# Reshaping a minibinder against L-ectoine synthase

The surface our binder covered on bacterial L-ectoine synthase was a patch of strands and loops, where aromatic side chains lay among arginines, a lysine and exposed backbone. All the structures and binding effects we will discuss were predicted by computer, and none was measured.

Here is the target: MIVRTVDDLKGTKRDMRTRNWSSLRFLHREDGMGFTLTDTVLEAGMDQVIWYKNHLEACYCLEGEGTIEELSSGAVYELKPGTLYALNNHDRHRLRVRMRTHLICVFNPALVGGEVHDAEGSYPSA

And here is the 81-residue starting binder: MKFDEEELAILRNLKRMAEALGDAEEVIKAILRPDFKFVDKLVKKVGLTKKEGDDISLLVHMTRDDGMTVEELVEFVKNLQ

Here is the predicted structure of the unmutated complex.
């Protein structure tokens, strides 16, 4: 049985951040559930094309406002509270958000994740 | 891990950052840390756009999500044409 809180993840290898988004990974492949679940934030003004070729992804919007574009068709859908999108064909997509947007995302198969310091001693372990 | 031509173009831009610094491992680690100020300065120094820098950062993180180690990515970038 695994129990983790948001605070357990912050500042660890499970806390993954870029300028445009952050992703708190509650489950990695090593945890044995077969999927990853994340608490994901898209920062206001994010406009980025994303393509996870090796994982299916579904995301549920809790807060925020934007669009998701299916690049294969050019179809554009609203992203708002209560919206779910599922990338069931490993869909290359473009996310554009006008305000800070909060998602719960699931990946199948699970993300491997990484040690922040896989080179010898070059990164603080805290 | 197999990259398509668009991803290879992004990795060539990462290689430009690595060559400018003289240390591919430090560039990749700075992206993953993250060290936004350091990465932004290097992106600008090599003449890349903000969007190109964002695409590099995303791809580097995705390699970790797929299980490619930092060492493996460093080696790939060093040998990339």
């Amino acid at each position: 049985m695994i129990v983790r809180t948001v605070d357990d993840l912050k500042g660890t290898k499970r806390d993954m951040r870029t300028r445009n988004w952050s992703s708190l990974r509650f489950l990695h492949r090593e945890d044995g559930m077969g999927f990853t679940l994340t608490d994901t934030v898209l920062e206001a003004g994010m406009d980025q094309v994303i393509w996870y070729k090796n994982h299916l992804e579904a995301c549920y919007c809790l807060e925020g406002e934007g669009t998701i574009e299916e690049l294969s068709s050019g179809a554009v859908y609203e992203l708002k509270p209560g919206t779910l999108y599922a990338l069931n064909n490993h869909d290359r997509h473009r996310l554009r958000v006008r305000m800070r947007t909060h998602l719960i995302c699931v990946f199948n198969p699970a993300l491997v994740g990484g040690e922040v310091h896989d080179a010898e001693g070059s990164y603080p372990s805290a | 891990m197999k990259f398509d031509e668009e991803e290879l173009a992004i990795l060539r831009n990462l290689k430009r950052m690595a060559e400018a610094l003289g240390d591919a491992e430090e560039v990749i680690k700075a992206i993953l840390r993250p060290d936004f100020k350091f990465v932004d300065k290097l992106v600008k120094k090599v003449g890349l756009t903000k969007k190109e820098g964002d695409d590099i950062s995303l791809l580097v993180h995705m390699t970790r999500d797929d299980g490619m180690t930092v060492e493996e990515l460093v080696e790939f970038v060093k040998n990339l044409q």

The binder's helix 4 lay across the patch, while acidic residues near its N-terminus paired with target K53 and R92. At each step, a script mutated the reference, meaning the leading design at that moment, and the result was compared with it.

## T69Q

We began in a binder loop with T69Q, which came out level with the reference. Threonine had no lasting contact with the target, and glutamine only grazed target E115, apparently too lightly to matter.

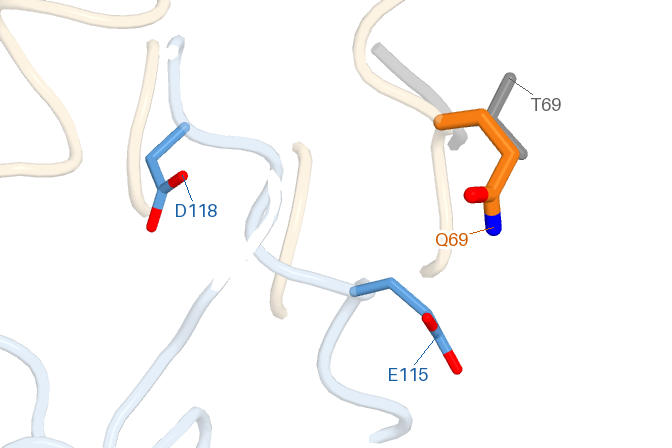
T69Q is shown with the old side chain in gray, the new one in orange, and target E115 and D118 in blue. Throughout, dashed lines are the polar contacts of just the one model drawn; the text counts only contacts that most of the models share.

## E52Q

E52Q, in helix 4, left the score essentially unchanged. Neither glutamate nor glutamine engaged the target, so removing the charge broke no pairing across the interface.

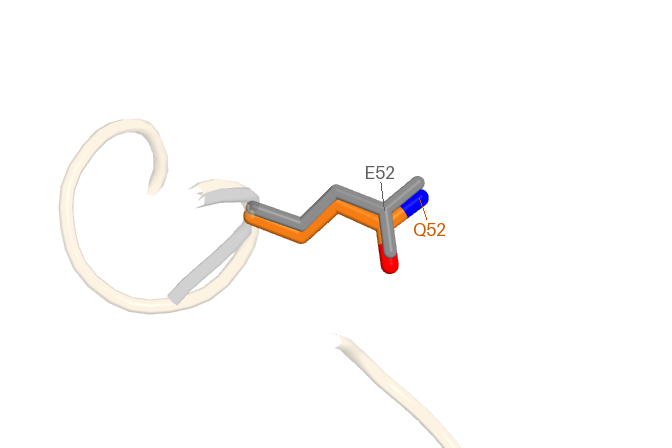
This is E52Q, with no target residue close enough to draw.

## D65E

Further along helix 4, D65E tied with the reference. Like aspartate, glutamate formed a salt bridge with target R25 and hydrogen bonds to Y52 and the V112 backbone, though it no longer rested against M16. The longer acid seemed tolerated in this setting, but aspartate stayed.

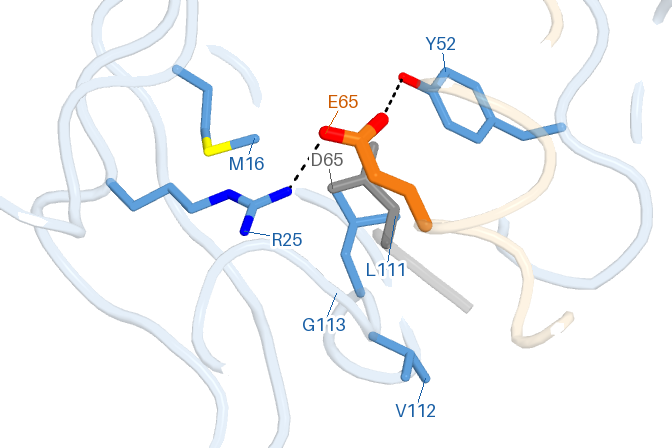
D65E appears among target M16, R25, Y52, L111 and V112.

## R64M

R64M, also in helix 4, scored about the same as the reference. Arginine had hydrogen-bonded to the backbone of target G113, whereas methionine made only faint contact with M16, V112 and G113. That bond apparently contributed little, and R64 remained.

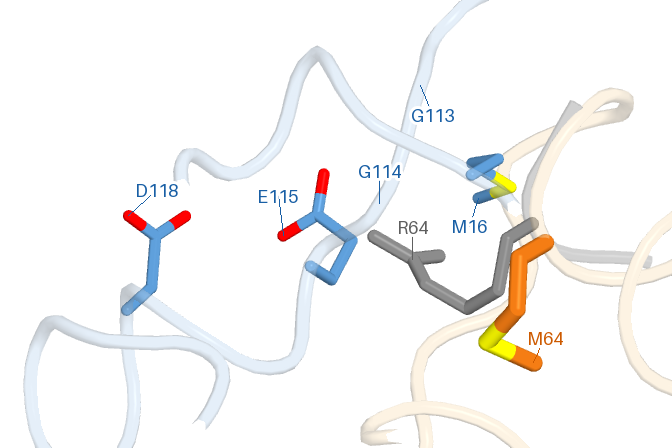
R64M is shown near target M16, G113, G114, E115 and D118.

## D66E

Two residues further on, D66E came out ahead in the prediction. Aspartate had hydrogen-bonded to target N54 and H55. Glutamate preserved those bonds, leaned against target Y52 and N54, and bonded to the backbone of K53 and N54. Its extra methylene probably helped it reach into that loop, outweighing a lost bond between binder H61 and target R17. This became the reference.

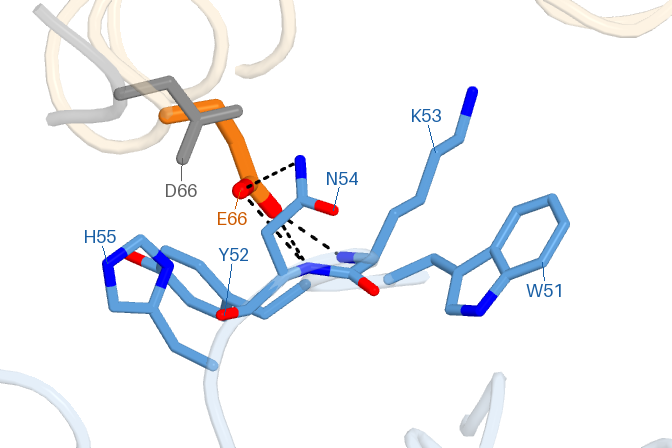
D66E faces the target loop from W51 to H55.

## R33W

In helix 2, R33W made no real difference to the prediction. Arginine had brushed target Y123, whereas tryptophan settled against both S122 and Y123. Other contacts shifted both ways, with binder L58 leaving target Q48, so gains and losses may have cancelled.

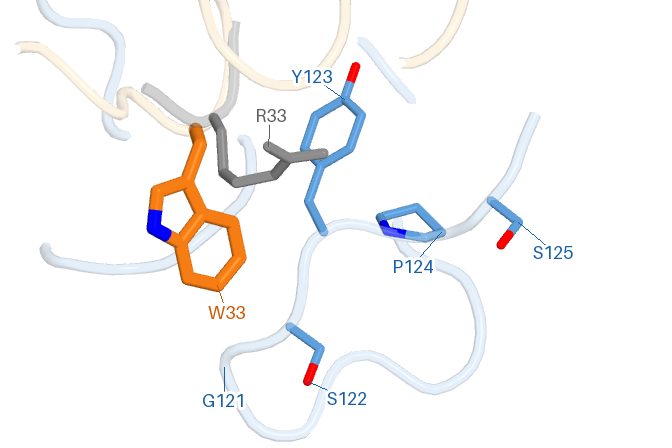
R33W sits beside target residues G121 through S125.

## D65E alongside E66

D65E returned, now with glutamate as its helix 4 neighbour, and was inferior by the score. The salt bridge to target R25 survived, but the hydrogen bond to Y52 disappeared, and binder E66 lost a bond to target N54. A previously neutral mutation now carried a cost, perhaps because two adjacent glutamates could not both sit well. D65 stayed.

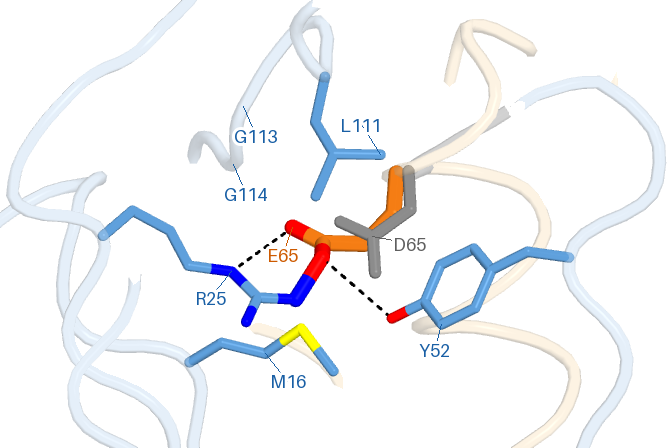
D65E is drawn with target M16, R25, Y52 and L111.

## E7F, P34K and M62E

Together, E7F in helix 1, P34K in a loop and M62E in helix 4 came out far behind. Phenylalanine touched target W51 and K53 but could not keep the salt bridge to K53. Lysine, like proline, lay against target R17. Methionine had spanned target I50, W51 and Y52, while glutamate reached only Y52. Placing charge on that hydrophobic surface was plausibly costly, although this step isolated no single mutation.

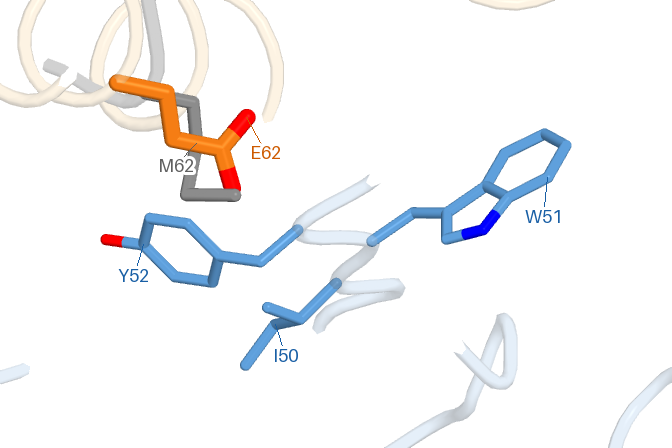
M62E is shown against target I50, W51 and Y52.

## E7W, K29R and F36E

The combination of E7W, K29R and F36E, in helices 1, 2 and 3, was greatly inferior by the score. Tryptophan touched target K53 without the former salt bridge, and arginine lost lysine's contact with target S122. At binder position 36, a ring lying over target T18 and R19 gave way to an acid engaging only R19. Any of these losses could have contributed.

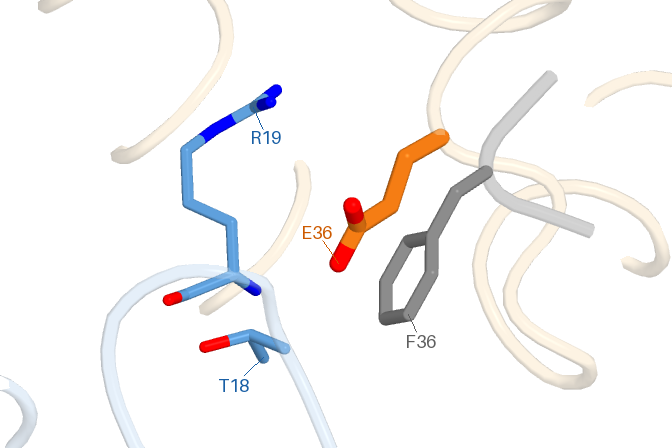
F36E appears next to target T18 and R19.

## S57K

Back in helix 4, S57K proved superior by the score and joined the reference. Serine and lysine each just skimmed target T18. Elsewhere, binder D40 gained packing against target R19, and binder H61 drew away from T18. These small shifts did not explain the gain.

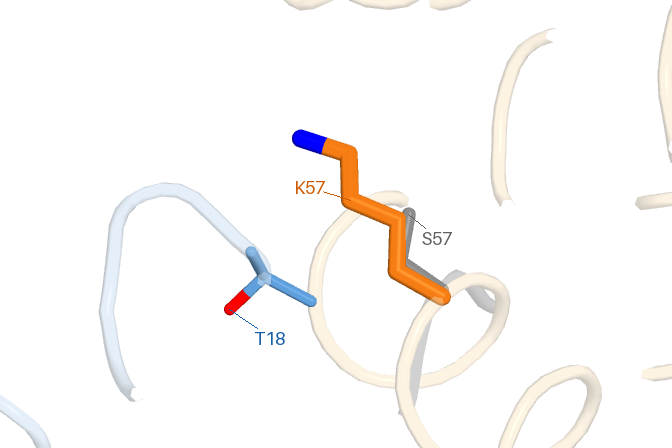
S57K is pictured with target T18.

## K2E, F38A and L59Q

With K2E in the N-terminal loop, F38A in helix 3 and L59Q in helix 4, the design came out ahead, and all three were carried forward. Position 2 kept its backbone hydrogen bond to target K53, and the other two had no persistent target contact before or after. New packing appeared between binder E7 and target W51, and between binder E66 and target K53. An acid may have suited the positive neighbourhood better than lysine, but the credit belonged to the group.

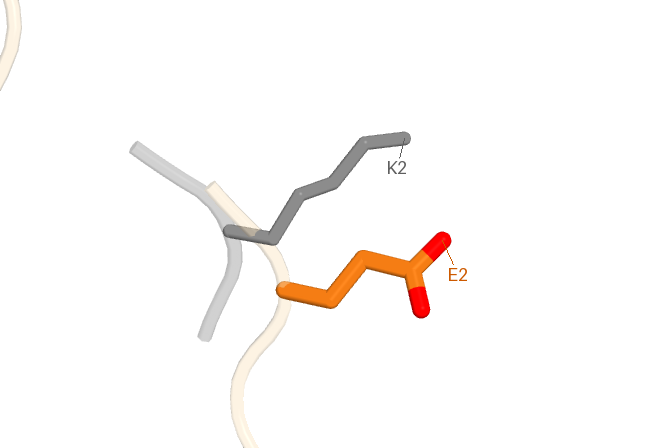
This view shows K2E, with no target residue within drawing range.

## F36K

F36K, in helix 3, fell behind in the prediction. Phenylalanine had covered target R17, T18 and R19, while lysine offered only a hydrogen bond to the R17 backbone. Binder D40 also lost its salt bridge to target R19. A broad, uncharged ring probably fitted this stretch better than a flexible, charged chain, and F36 remained.

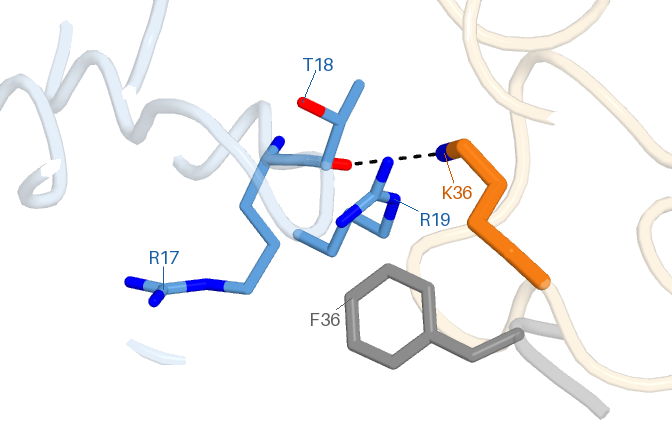
F36K lies alongside target R17, T18 and R19.

## E5K, A38F and E66D

This step combined E5K in helix 1 with the reversions A38F and E66D, and it finished about even. Positions 5 and 38 stayed clear of the target. Aspartate at 66 lost contact with target H55 but, unlike in the starting design, bonded to the backbone of K53 and N54. That may be why the shorter acid sufficed here, though the accompanying mutations clouded the comparison. The reference stood.

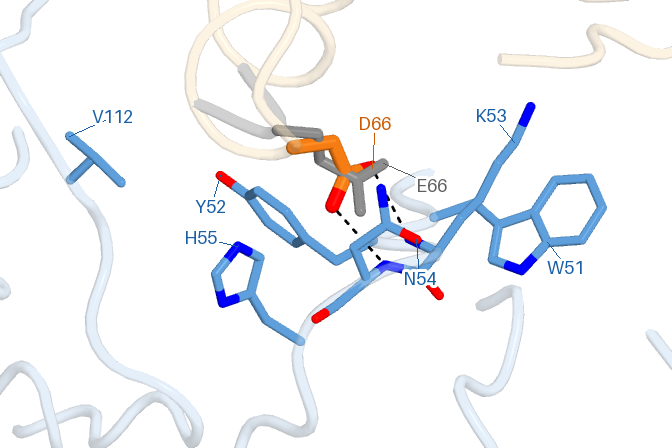
E66D is seen with target W51 through H55 and V112.

## E66L

At the same helix 4 position, E66L was inferior by the score. Leucine's side chain cannot form hydrogen bonds, and glutamate's network with target K53, N54 and H55 dwindled to glancing contacts with H55 and V112. The loop seemed to call for a polar partner, so E66 stayed.

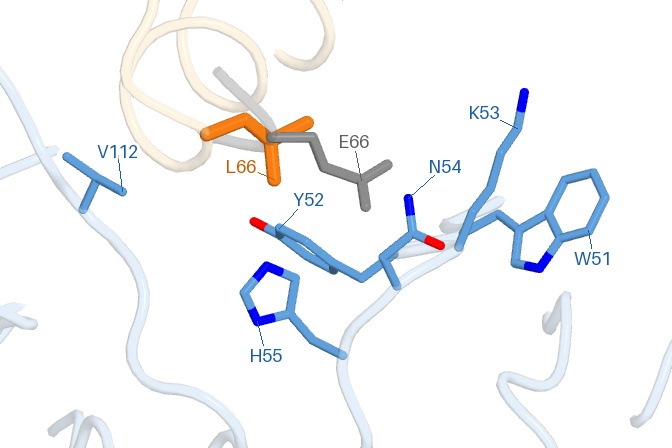
E66L is displayed near target W51 through H55 and V112.

## E2D

Shortening the acid in the N-terminal loop, E2D, brought neither gain nor loss in the prediction. Both residues made the backbone hydrogen bond to target K53 and carried the same charge, suggesting that length mattered little here.

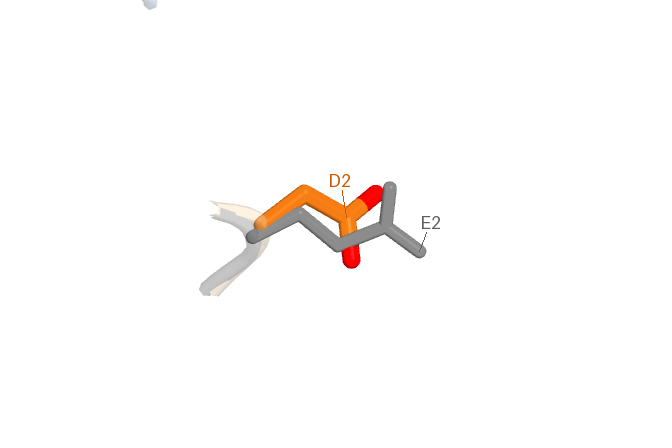
E2D is shown without target residues, none being near enough.

## E7I, M62G and E66K

E7I in helix 1, joined by M62G and E66K in helix 4, left the design far behind in the prediction. The variant could not be placed reliably on the target, so its contacts were unknown. In the reference, these positions had supplied the salt bridge to target K53, the cover over I50, W51 and Y52, and the bonds to N54 and H55. Removing all that chemistry at once was probably too much.

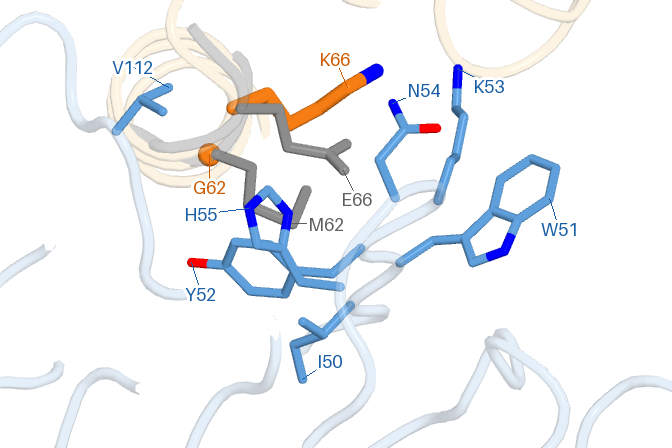
E66K and M62G are laid onto the earlier design's pose, beside target I50 through H55 and V112.

## D4N, E7D and D40L

The design carrying D4N in the N-terminal loop, E7D in helix 1 and D40L in helix 3 was inferior by a wide margin. Asparagine touched target W51 instead of pairing with R92. Aspartate at 7 held on to target K53 but lost W51, and leucine gave up the bridge to target R19. Binder D54 turned to that arginine, abandoning target N20 and Q48. The lost charge pairs were a likely cause, though the three effects could not be separated.

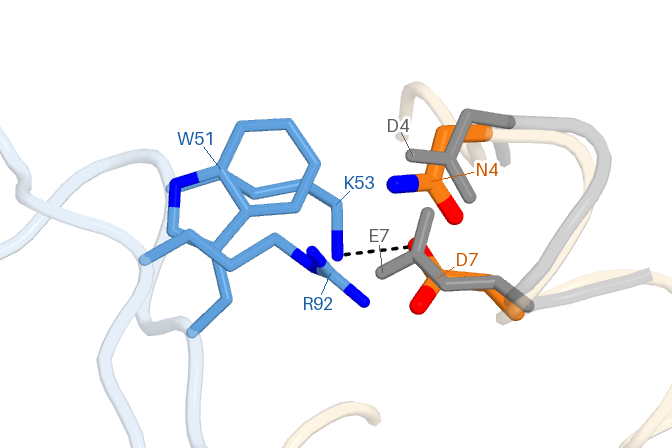
E7D and D4N appear with target W51, K53 and R92.

## L21Y

L21Y, in helix 1, scored on a par with the reference and was not kept. Neither leucine nor the larger tyrosine made sustained contact with the target.

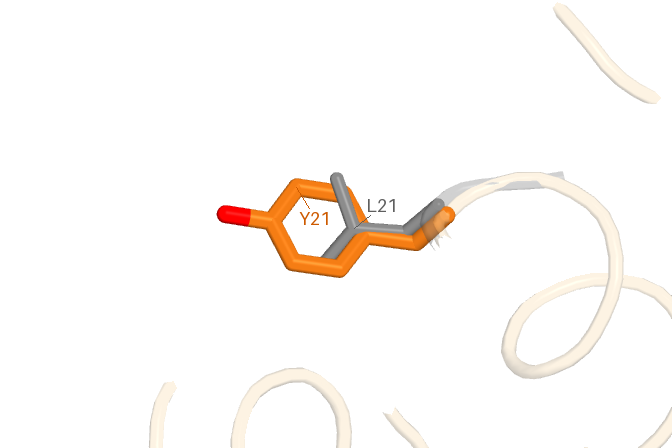
Here is L21Y, with no target residue near enough to include.

## What the predictions favored

The best design carried K2E, F38A, S57K, L59Q and D66E, and it came out far ahead of the start, with a confidently predicted interface.

Its sequence was: MEFDEEELAILRNLKRMAEALGDAEEVIKAILRPDFKAVDKLVKKVGLTKKEGDDIKLQVHMTRDEGMTVEELVEFVKNLQ

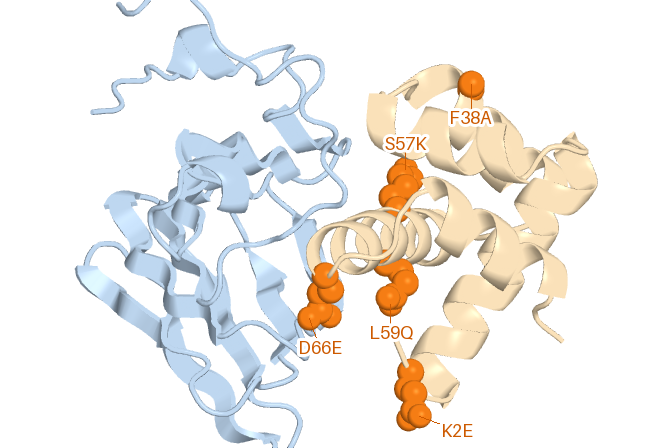
The whole final complex shows the target in pale blue, the binder in pale orange, and side chains that differ from the start as orange spheres.

The predictions favored an interface built on binder helix 4. There, L58, H61 and M62 provided packing surfaces for target M16, W21 and the stretch from I50 to Y52, while binder D54 bonded to target N20 and Q48. Two acids completed the helix: aspartate at 65 for target R25 and Y52, and glutamate at 66 for the target's K53 to H55 loop, where aspartate sufficed in one combination. Lysine at 57 helped for reasons that remained unclear.

Around that core, the favored design kept an aromatic ring at 36 over target R17 to R19, with acids at 4 and 6 for target R92, at 7 for K53 and at 40 for R19. Single mutations at positions with little target contact mostly changed nothing. The predictions argued against leucine at 66, lysine at 36 and glutamates at both 65 and 66, and most strongly against combinations that stripped away outer salt bridges, with or without the loss of M62.